Designing a minibinder for a DUF1330 domain-containing protein

The target is a DUF1330 domain-containing protein from Hyphomicrobiales, possibly just one domain of it. The site comprises one face of a helix, a neighbouring strand and the loop between them.

Target sequence: MHLVQILLPRADNTGRPFGREDFDRVKEDLASRFDGVTAYLQAPAEGQWQDGEQSSTDEIVIFEVMVDDVDLPDWRKRRAELERRFRQDTVIARYMPMALL

Starting binder, 92 residues: GEEITLSASEIESLARNRDVLRVTKSSGTTFTIEARRDPKTGNLDIEISATKADGSSAELSYMASARRAERLLKGKELTIRYDKNGLSIRFN

Predicted starting complex, target first:
Amino acid sequence: MHLVQILLPRADNTGRPFGREDFDRVKEDLASRFDGVTAYLQAPAEGQWQDGEQSSTDEIVIFEVMVDDVDLPDWRKRRAELERRFRQDTVIARYMPMALL
Amino acid sequence: GEEITLSASEIESLARNRDVLRVTKSSGTTFTIEARRDPKTGNLDIEISATKADGSSAELSYMASARRAERLLKGKELTIRYDKNGLSIRFN
Repeated sequence: MHLVQILLPRADNTGRPFGREDFDRVKEDLASRFDGVTAYLQAPAEGQWQDGEQSSTDEIVIFEVMVDDVDLPDWRKRRAELERRFRQDTVIARYMPMALL
Repeated sequence: GEEITLSASEIESLARNRDVLRVTKSSGTTFTIEARRDPKTGNLDIEISATKADGSSAELSYMASARRAERLLKGKELTIRYDKNGLSIRFN
């Protein structure tokens, strides 16, 4: 079993937050394919710490699904669509093995 | 951390009545829970936020397909937790 994570920015390049509808669409697309999805808002930006001047433009929304197998061609297409939709050069999509206790 | 638990019938009641559940813990942390069923898809959408007394907050949204929602609501409970790792849920 694997956990797949997709990281999307909360706000566009001008600092204006994306609408709830944009993230609802992502949730709906994932739920229809994978039966369930969790989205986290106001999670800290992944990676290195920045100085304390960073604002809402550093916030991310994390989408998670659990899958038995990772269909890489499907996820690459999904990532590319999200890059277009959210106007990003690169959307981080990653997966890791997991087990339920 | 701090947690609350909702029964399947409580989740169904929130979705049916379109209510908002607010629970304030003795620490001052307030949980806000909403549930909705999308009338076109039957998907269950659960929206959760938590705000601590110091003003810090987190949000979590969970969506299940109609088929998964039917399984989840067949006697399971939803536990919502807010701790140092943030806001999380489990069905148990």

On the target, the helix presents R20, D24, K27, E28, A31 and S32, the loop carries D35, and the strand contributes G36 to L41. Nothing here is measured; every structure and every effect on binding is a prediction. Each variant is made from and compared with the working design, the best so far, which stays unchanged unless a variant is adopted. Replacements are always in the binder.

Variant 1. Problem: T30S removes a methyl group from binder strand 3, where T30 has no lasting contact with the target. If it were adopted, would it be worth keeping for binding purposes? Solution: Not especially; predicted binding barely changes. The serine does not reach the target either, which probably explains the indifference.

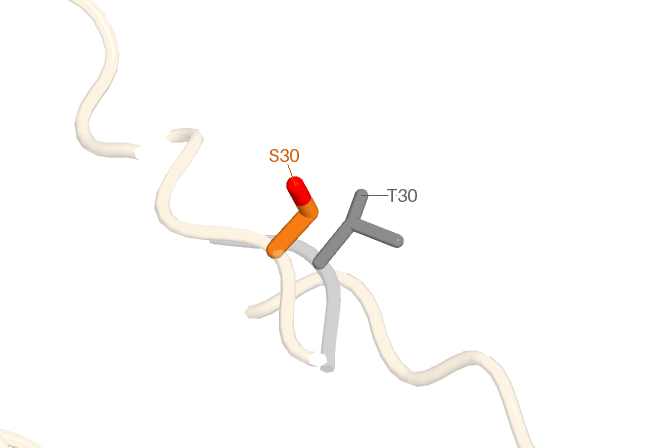
T30S, with the old side chain gray and the new one orange; target residues, blue in close-ups, are too distant to appear here. Dashes in these pictures mark polar contacts in a single prediction; the text goes by what most predictions agree on, which may be fewer bonds.

Variant 2. Problem: S65K puts a long, positive side chain in a binder loop. S65 rests against target D35 and hydrogen-bonds to it through both backbone and side chain. How does S65K alter the way the binder recognises the target? Solution: Predicted recognition worsens greatly, and the binder cannot be placed reliably. Lysine might seem a good partner for aspartate, but this close-fitting loop probably cannot accommodate its length.

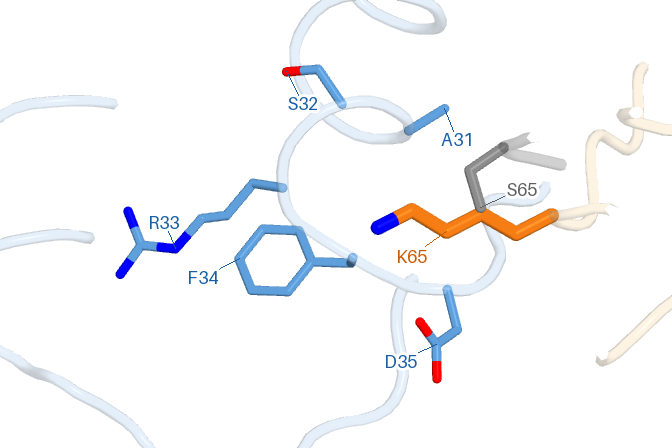
S65K beside target A31, S32, R33, F34 and D35.

Variant 3. Problem: E47Q+E59Q neutralises two acids. E47, on binder strand 4, forms salt bridges with target R20 and K27 but lies near the like-charged D24. E59, on strand 5, touches target L41 and pairs with its backbone. Do these replacements strengthen binding? Solution: No, predicted binding stays about the same. Q47 only grazes R20 and K27, while Q59 keeps both contacts with L41. Lost attraction may be offset by reduced repulsion.

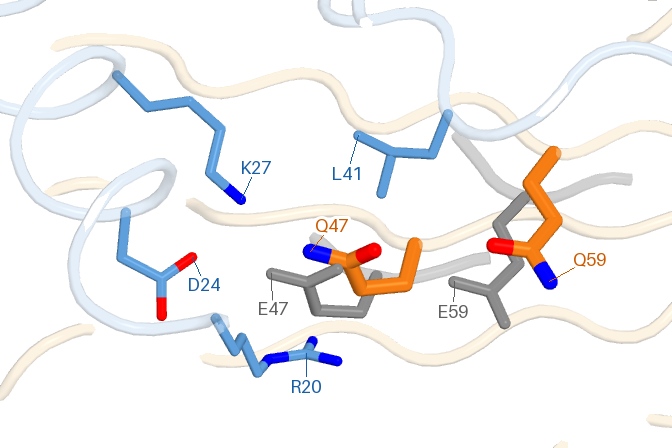
E47Q+E59Q with target R20, D24, K27 and L41.

Variant 4. Problem: M63D+S65A adds a charge and removes a hydroxyl. M63, on binder strand 5, lies against target K27, E28 and A31 and pairs with the backbone of V37; binder S65 holds target D35. How is binding affected? Solution: Very negatively, in the prediction, with no dependable complex. Lost nonpolar packing or a lost hydrogen bond could be responsible, and this variant cannot separate them.

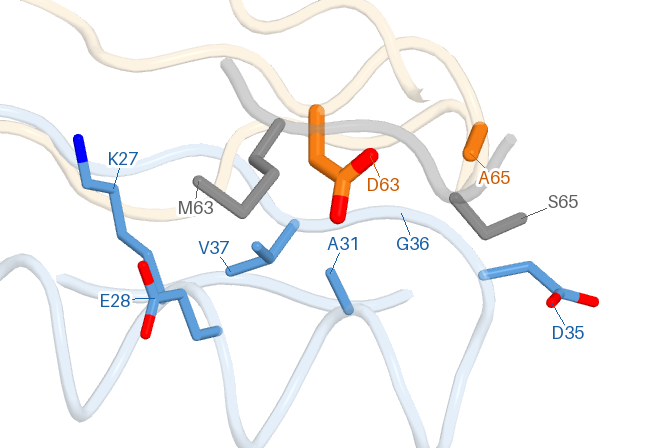
M63D+S65A laid onto the earlier design's pose, with target K27, E28, A31, D35, G36 and V37.

Variant 5. Problem: D45N+A58G alters binder strands 4 and 5. D45 forms a salt bridge with target K27, and A58 brushes target L41 and Q42. Would the pair be worth keeping? Solution: No, predicted binding declines, and the binder's placement becomes uncertain. Asparagine lacks the charge and glycine can loosen a strand, but neither replacement can be singled out as the cause.

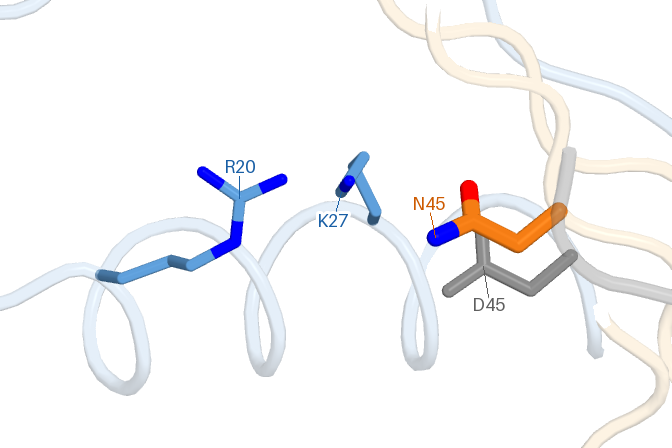
D45N near target R20 and K27.

Variant 6. Problem: S56K+L72I changes binder strand 5 and helix 2, at positions without steady target contact. How does the pair alter recognition? Solution: Predicted recognition improves, and this becomes the working design. Neither new residue engages the target. Elsewhere, binder Y62 gains contact with target G36, and binder S65 loses a hydrogen bond to D35. These shifts do not clearly explain the gain, and neither replacement can take sole credit.

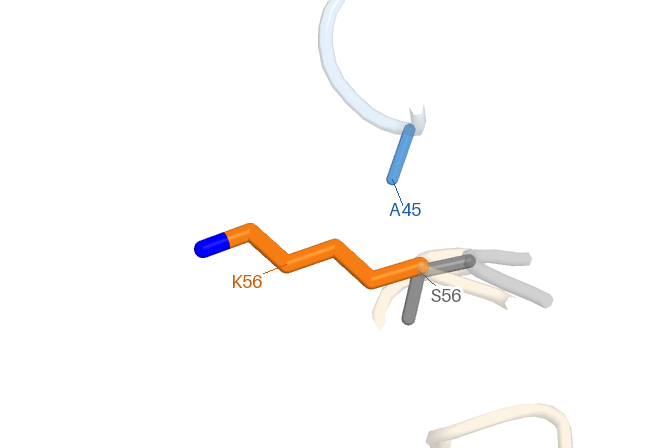
S56K with target A45.

Variant 7. Problem: S61Q+M63Q places two glutamines on binder strand 5. S61 hydrogen-bonds to target K27 and pairs with the backbone of A39, while M63 meets the target helix and V37. Do they strengthen binding? Solution: No, predicted binding gets much weaker, and no credible bound arrangement emerges. Glutamine may be too long at 61, too polar at 63, or both.

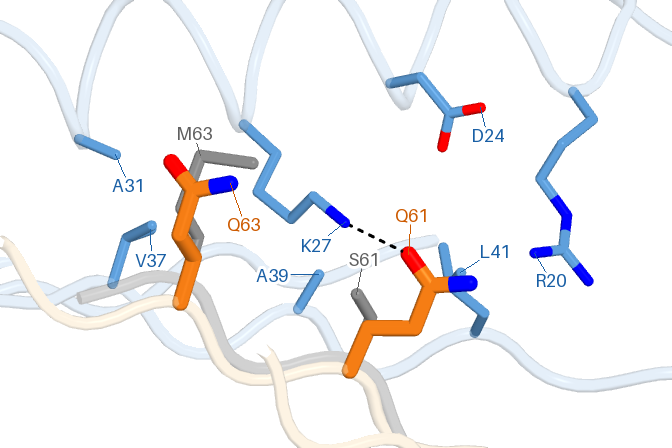
S61Q+M63Q among target residues including K27, A31, V37 and A39.

Variant 8. Problem: A64L enlarges a residue on binder strand 5 that only skims target D35 and G36. How is binding affected? Solution: Very negatively, according to the prediction, which cannot settle where the binder sits. Light contact need not mean spare room: leucine probably crowds the target or the binder's own fold.

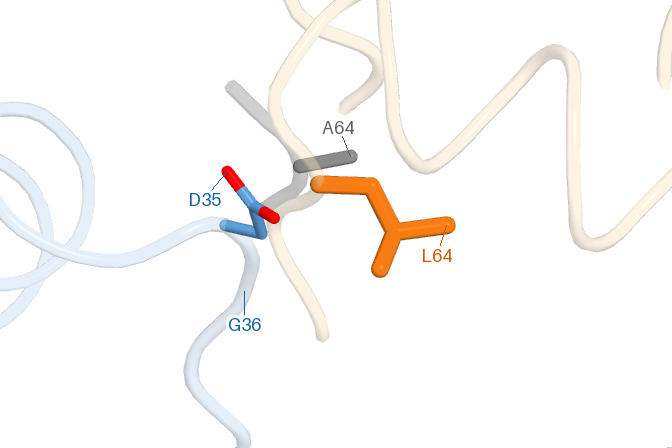
A64L next to target D35 and G36.

Variant 9. Problem: S65D introduces an acid where the binder's serine nestles against target D35 and hydrogen-bonds to its backbone. Would it be worth keeping? Solution: No, predicted binding declines steeply, leaving no trustworthy complex. Repulsion from D35 is plausible, but since lysine also fares badly, serine's small size and hydroxyl may be what matters.

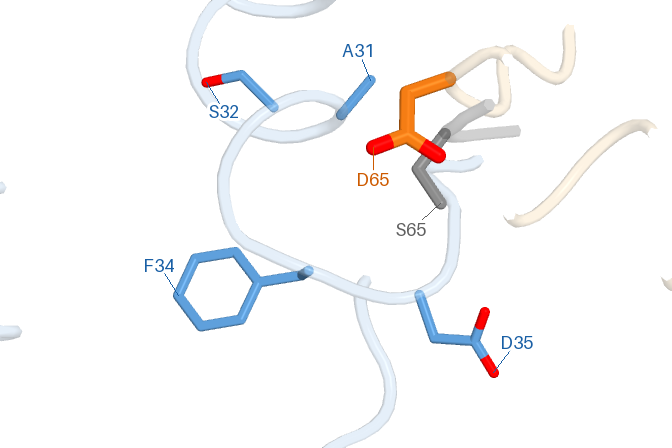
S65D with target A31, S32, F34 and D35.

Variant 10. Problem: R68K exchanges one positive residue for another on binder helix 2, where R68 leans on target D35. How does it alter recognition? Solution: Predicted recognition is essentially unchanged. Lysine keeps that contact, although binder E59 no longer rests against target L41. Either long, positive side chain seems to suit this spot beside an acid.

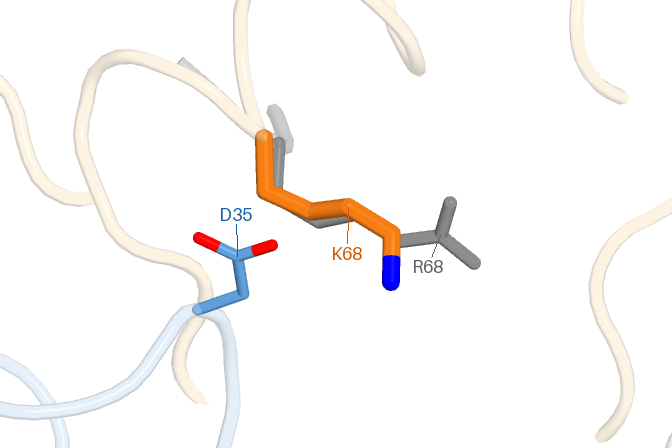
R68K beside target D35.

Variant 11. Problem: D45L substitutes a nonpolar side chain for the binder aspartate that bridges to target K27. Does it strengthen binding? Solution: No, predicted binding stays about the same. Leucine hardly reaches K27. Binder E47 loses both its bridge to K27 and its closeness to D24, and binder E59 loses its backbone bond to L41. Binder S65 regains a hydrogen bond to D35, while binder R36 approaches the like-charged target R20. The salt bridge from position 45 appears dispensable.

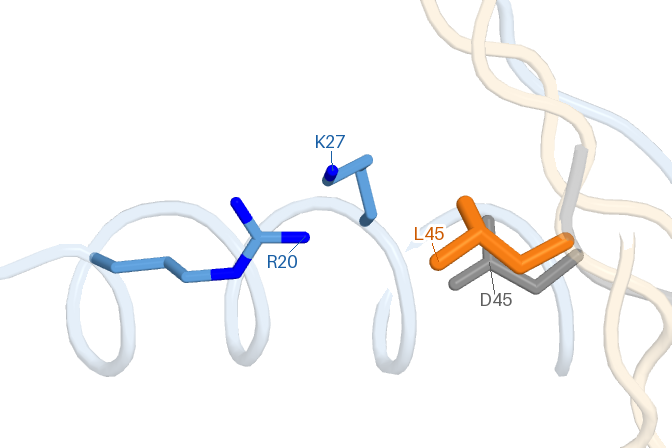
D45L near target R20 and K27.

Variant 12. Problem: M63R brings a positive charge to where the binder's methionine covers target K27, E28 and A31 and pairs with V37. How is binding affected? Solution: Very negatively; the prediction finds no convincing way to seat the binder. Although E28 offers an opposite charge, the patch probably acts as a nonpolar surface, formed by alanine and the carbon stems of its charged neighbours.

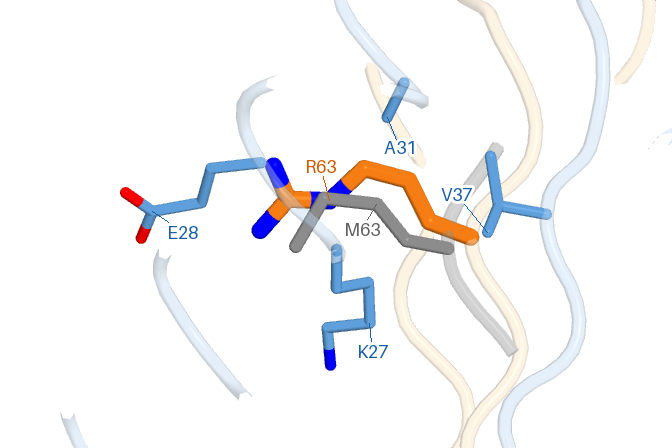
M63R with target K27, E28, A31 and V37.

Variant 13. Problem: Y62F removes the hydroxyl from a tyrosine on binder strand 5 that lies along target G36, V37 and T38. Would it be worth keeping? Solution: No, predicted binding declines sharply, and the bound geometry is unresolved. The ring alone seems insufficient, although the contacts do not reveal why the hydroxyl matters.

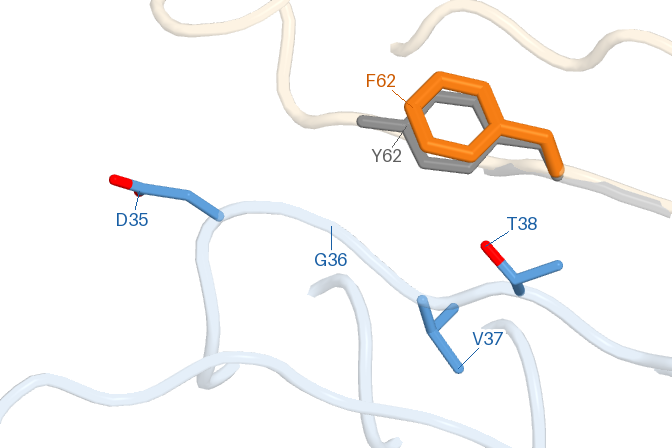
Y62F alongside target D35, G36, V37 and T38.

Variant 14. Problem: M63D, now alone, puts a short acid in place of the methionine that meets target K27, E28, A31 and V37. How does it alter recognition? Solution: Predicted recognition worsens greatly, with no reliable placement. This replacement could by itself account for variant 4, leaving the effect of S65A unknown. Both charges fare badly at 63, which suggests a need for nonpolar packing.

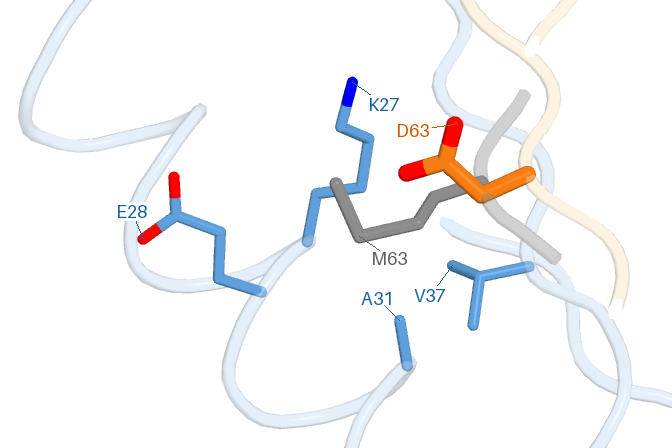
M63D with target K27, E28, A31 and V37.

Variant 15. Problem: D45E adds one carbon to the binder acid that pairs with target K27. Does it strengthen binding? Solution: No, predicted binding gets weaker. E45 keeps the salt bridge but comes near target D24, while binder E47 loses its own bridge to K27 and its proximity to D24. Since E47 changes similarly with the tolerated D45L, repulsion between the longer acid and D24 is the likelier cause.

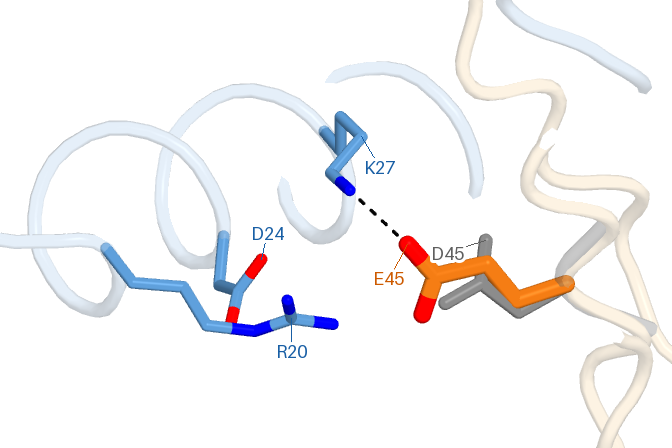
D45E near target R20, D24 and K27.

Variant 16. Problem: L60Y introduces an aromatic ring on binder strand 5, where leucine fits against target T38 and Y40. How is binding affected? Solution: Very negatively in the prediction, which yields no well-defined complex. The larger, more rigid tyrosine may keep the two strands from closing together.

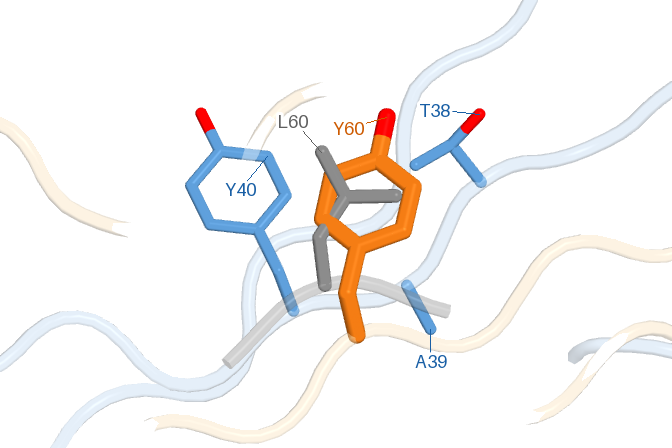
L60Y opposite target T38, A39 and Y40.

Variant 17. Problem: D38S removes a charge from binder strand 3. D38 has no steady target contact in the working design, though it lies near target E28 in the starting one. Would it be worth keeping? Solution: Yes, predicted binding improves, and D38S joins the working design. Binder S38, T41 and N43 all now hydrogen-bond to E28, and N43 also bonds to target S32, while binder E59 loses its contacts with L41. Removing a like charge probably lets this part of the binder approach the helix.

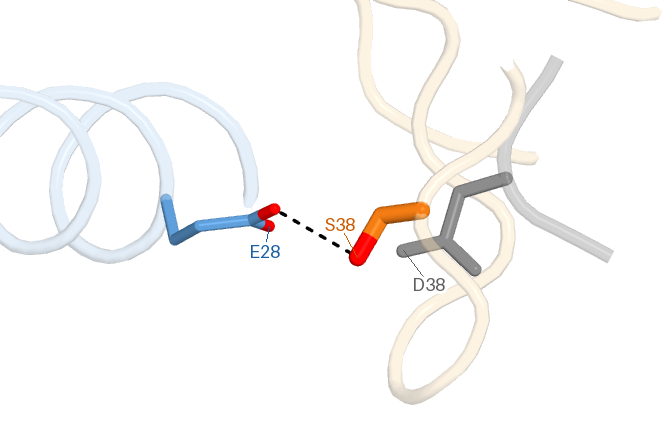
D38S beside target E28.

Variant 18. Problem: L60Y+A64E enlarges two residues on binder strand 5. L60 sits against target T38 and Y40, and A64 lightly meets target A31, D35 and G36. How does the pair alter recognition? Solution: Predicted recognition worsens greatly, and the binder's position is left in doubt. L60Y is damaging alone in variant 16 and may suffice here. An acid near D35 could add to the harm, but A64E is not tested separately.

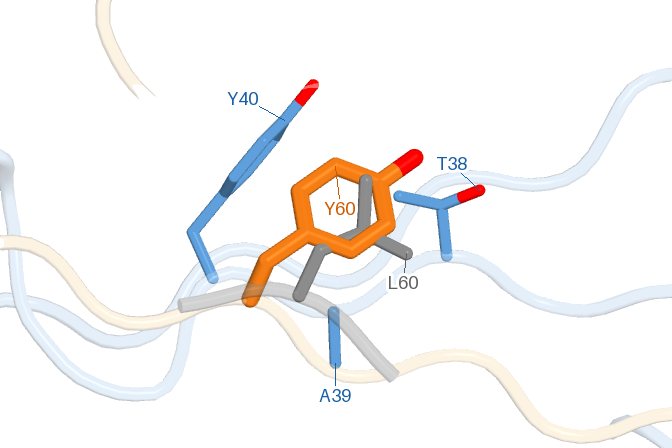
L60Y with target T38, A39 and Y40.

Variant 19. Problem: S61P+A64S changes the binder serine that bonds to target K27 and A39, and the alanine that grazes target A31, D35 and G36. Does the pair strengthen binding? Solution: No, predicted binding gets much weaker, without a dependable bound structure. Proline lacks the backbone amide hydrogen used in strand pairing, so it is the likelier culprit, though A64S may contribute.

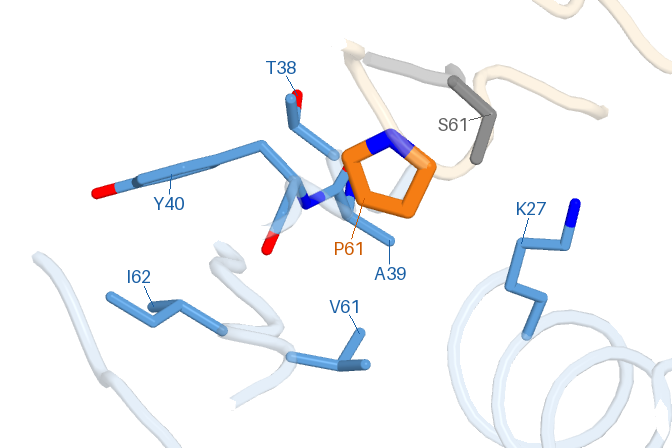
S61P laid onto the earlier design's pose, with target residues including K27, T38, A39 and Y40.

The best design overall is variant 17, which carries D38S+S56K+L72I. It is predicted to bind far better than the starting design, and its interface is modelled with confidence.

Final binder sequence: GEEITLSASEIESLARNRDVLRVTKSSGTTFTIEARRSPKTGNLDIEISATKADGKSAELSYMASARRAERILKGKELTIRYDKNGLSIRFN

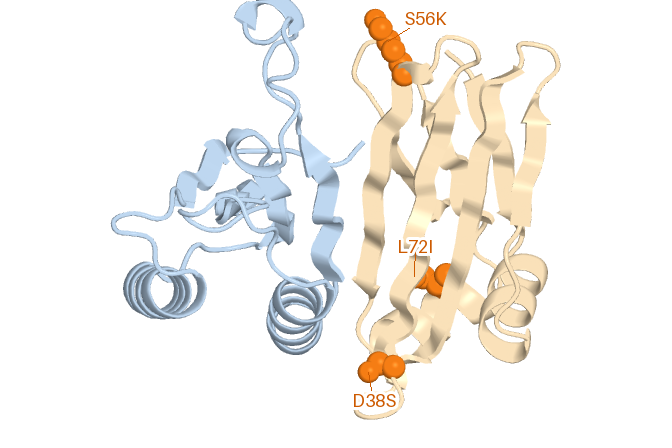
The whole final complex, with the target pale blue, the binder pale orange and the side chains changed by D38S+S56K+L72I as orange spheres.

The predictions favor a binder strand that pairs with the target's strand and loop, through backbone hydrogen bonds from binder S61, M63 and S65 to target A39, V37 and D35 respectively. Along this stretch they prefer leucine at 60 against target T38 and Y40, tyrosine with its hydroxyl at 62, and nonpolar methionine at 63 against the helix. Small residues suit the rest: alanine at 64 and serine at 61 and 65, although 61 is only changed alongside other positions. Every variant that alters binder positions 60 to 65 is predicted to be far worse, so added bulk, charge and proline are best avoided there.

Around that core, the predictions favor a small, neutral hydrogen-bonding residue at binder position 38, joining binder T41 and N43 around target E28. Binder R67 and R68 supply positive side chains beside target D35, with lysine serving about as well at 68. The salt bridges from binder D45 and E47 appear negotiable, but a longer acid at 45 is disfavored. Finally, S56K+L72I improves predicted binding as a pair without steady target contact, so positions outside the interface also deserve attention.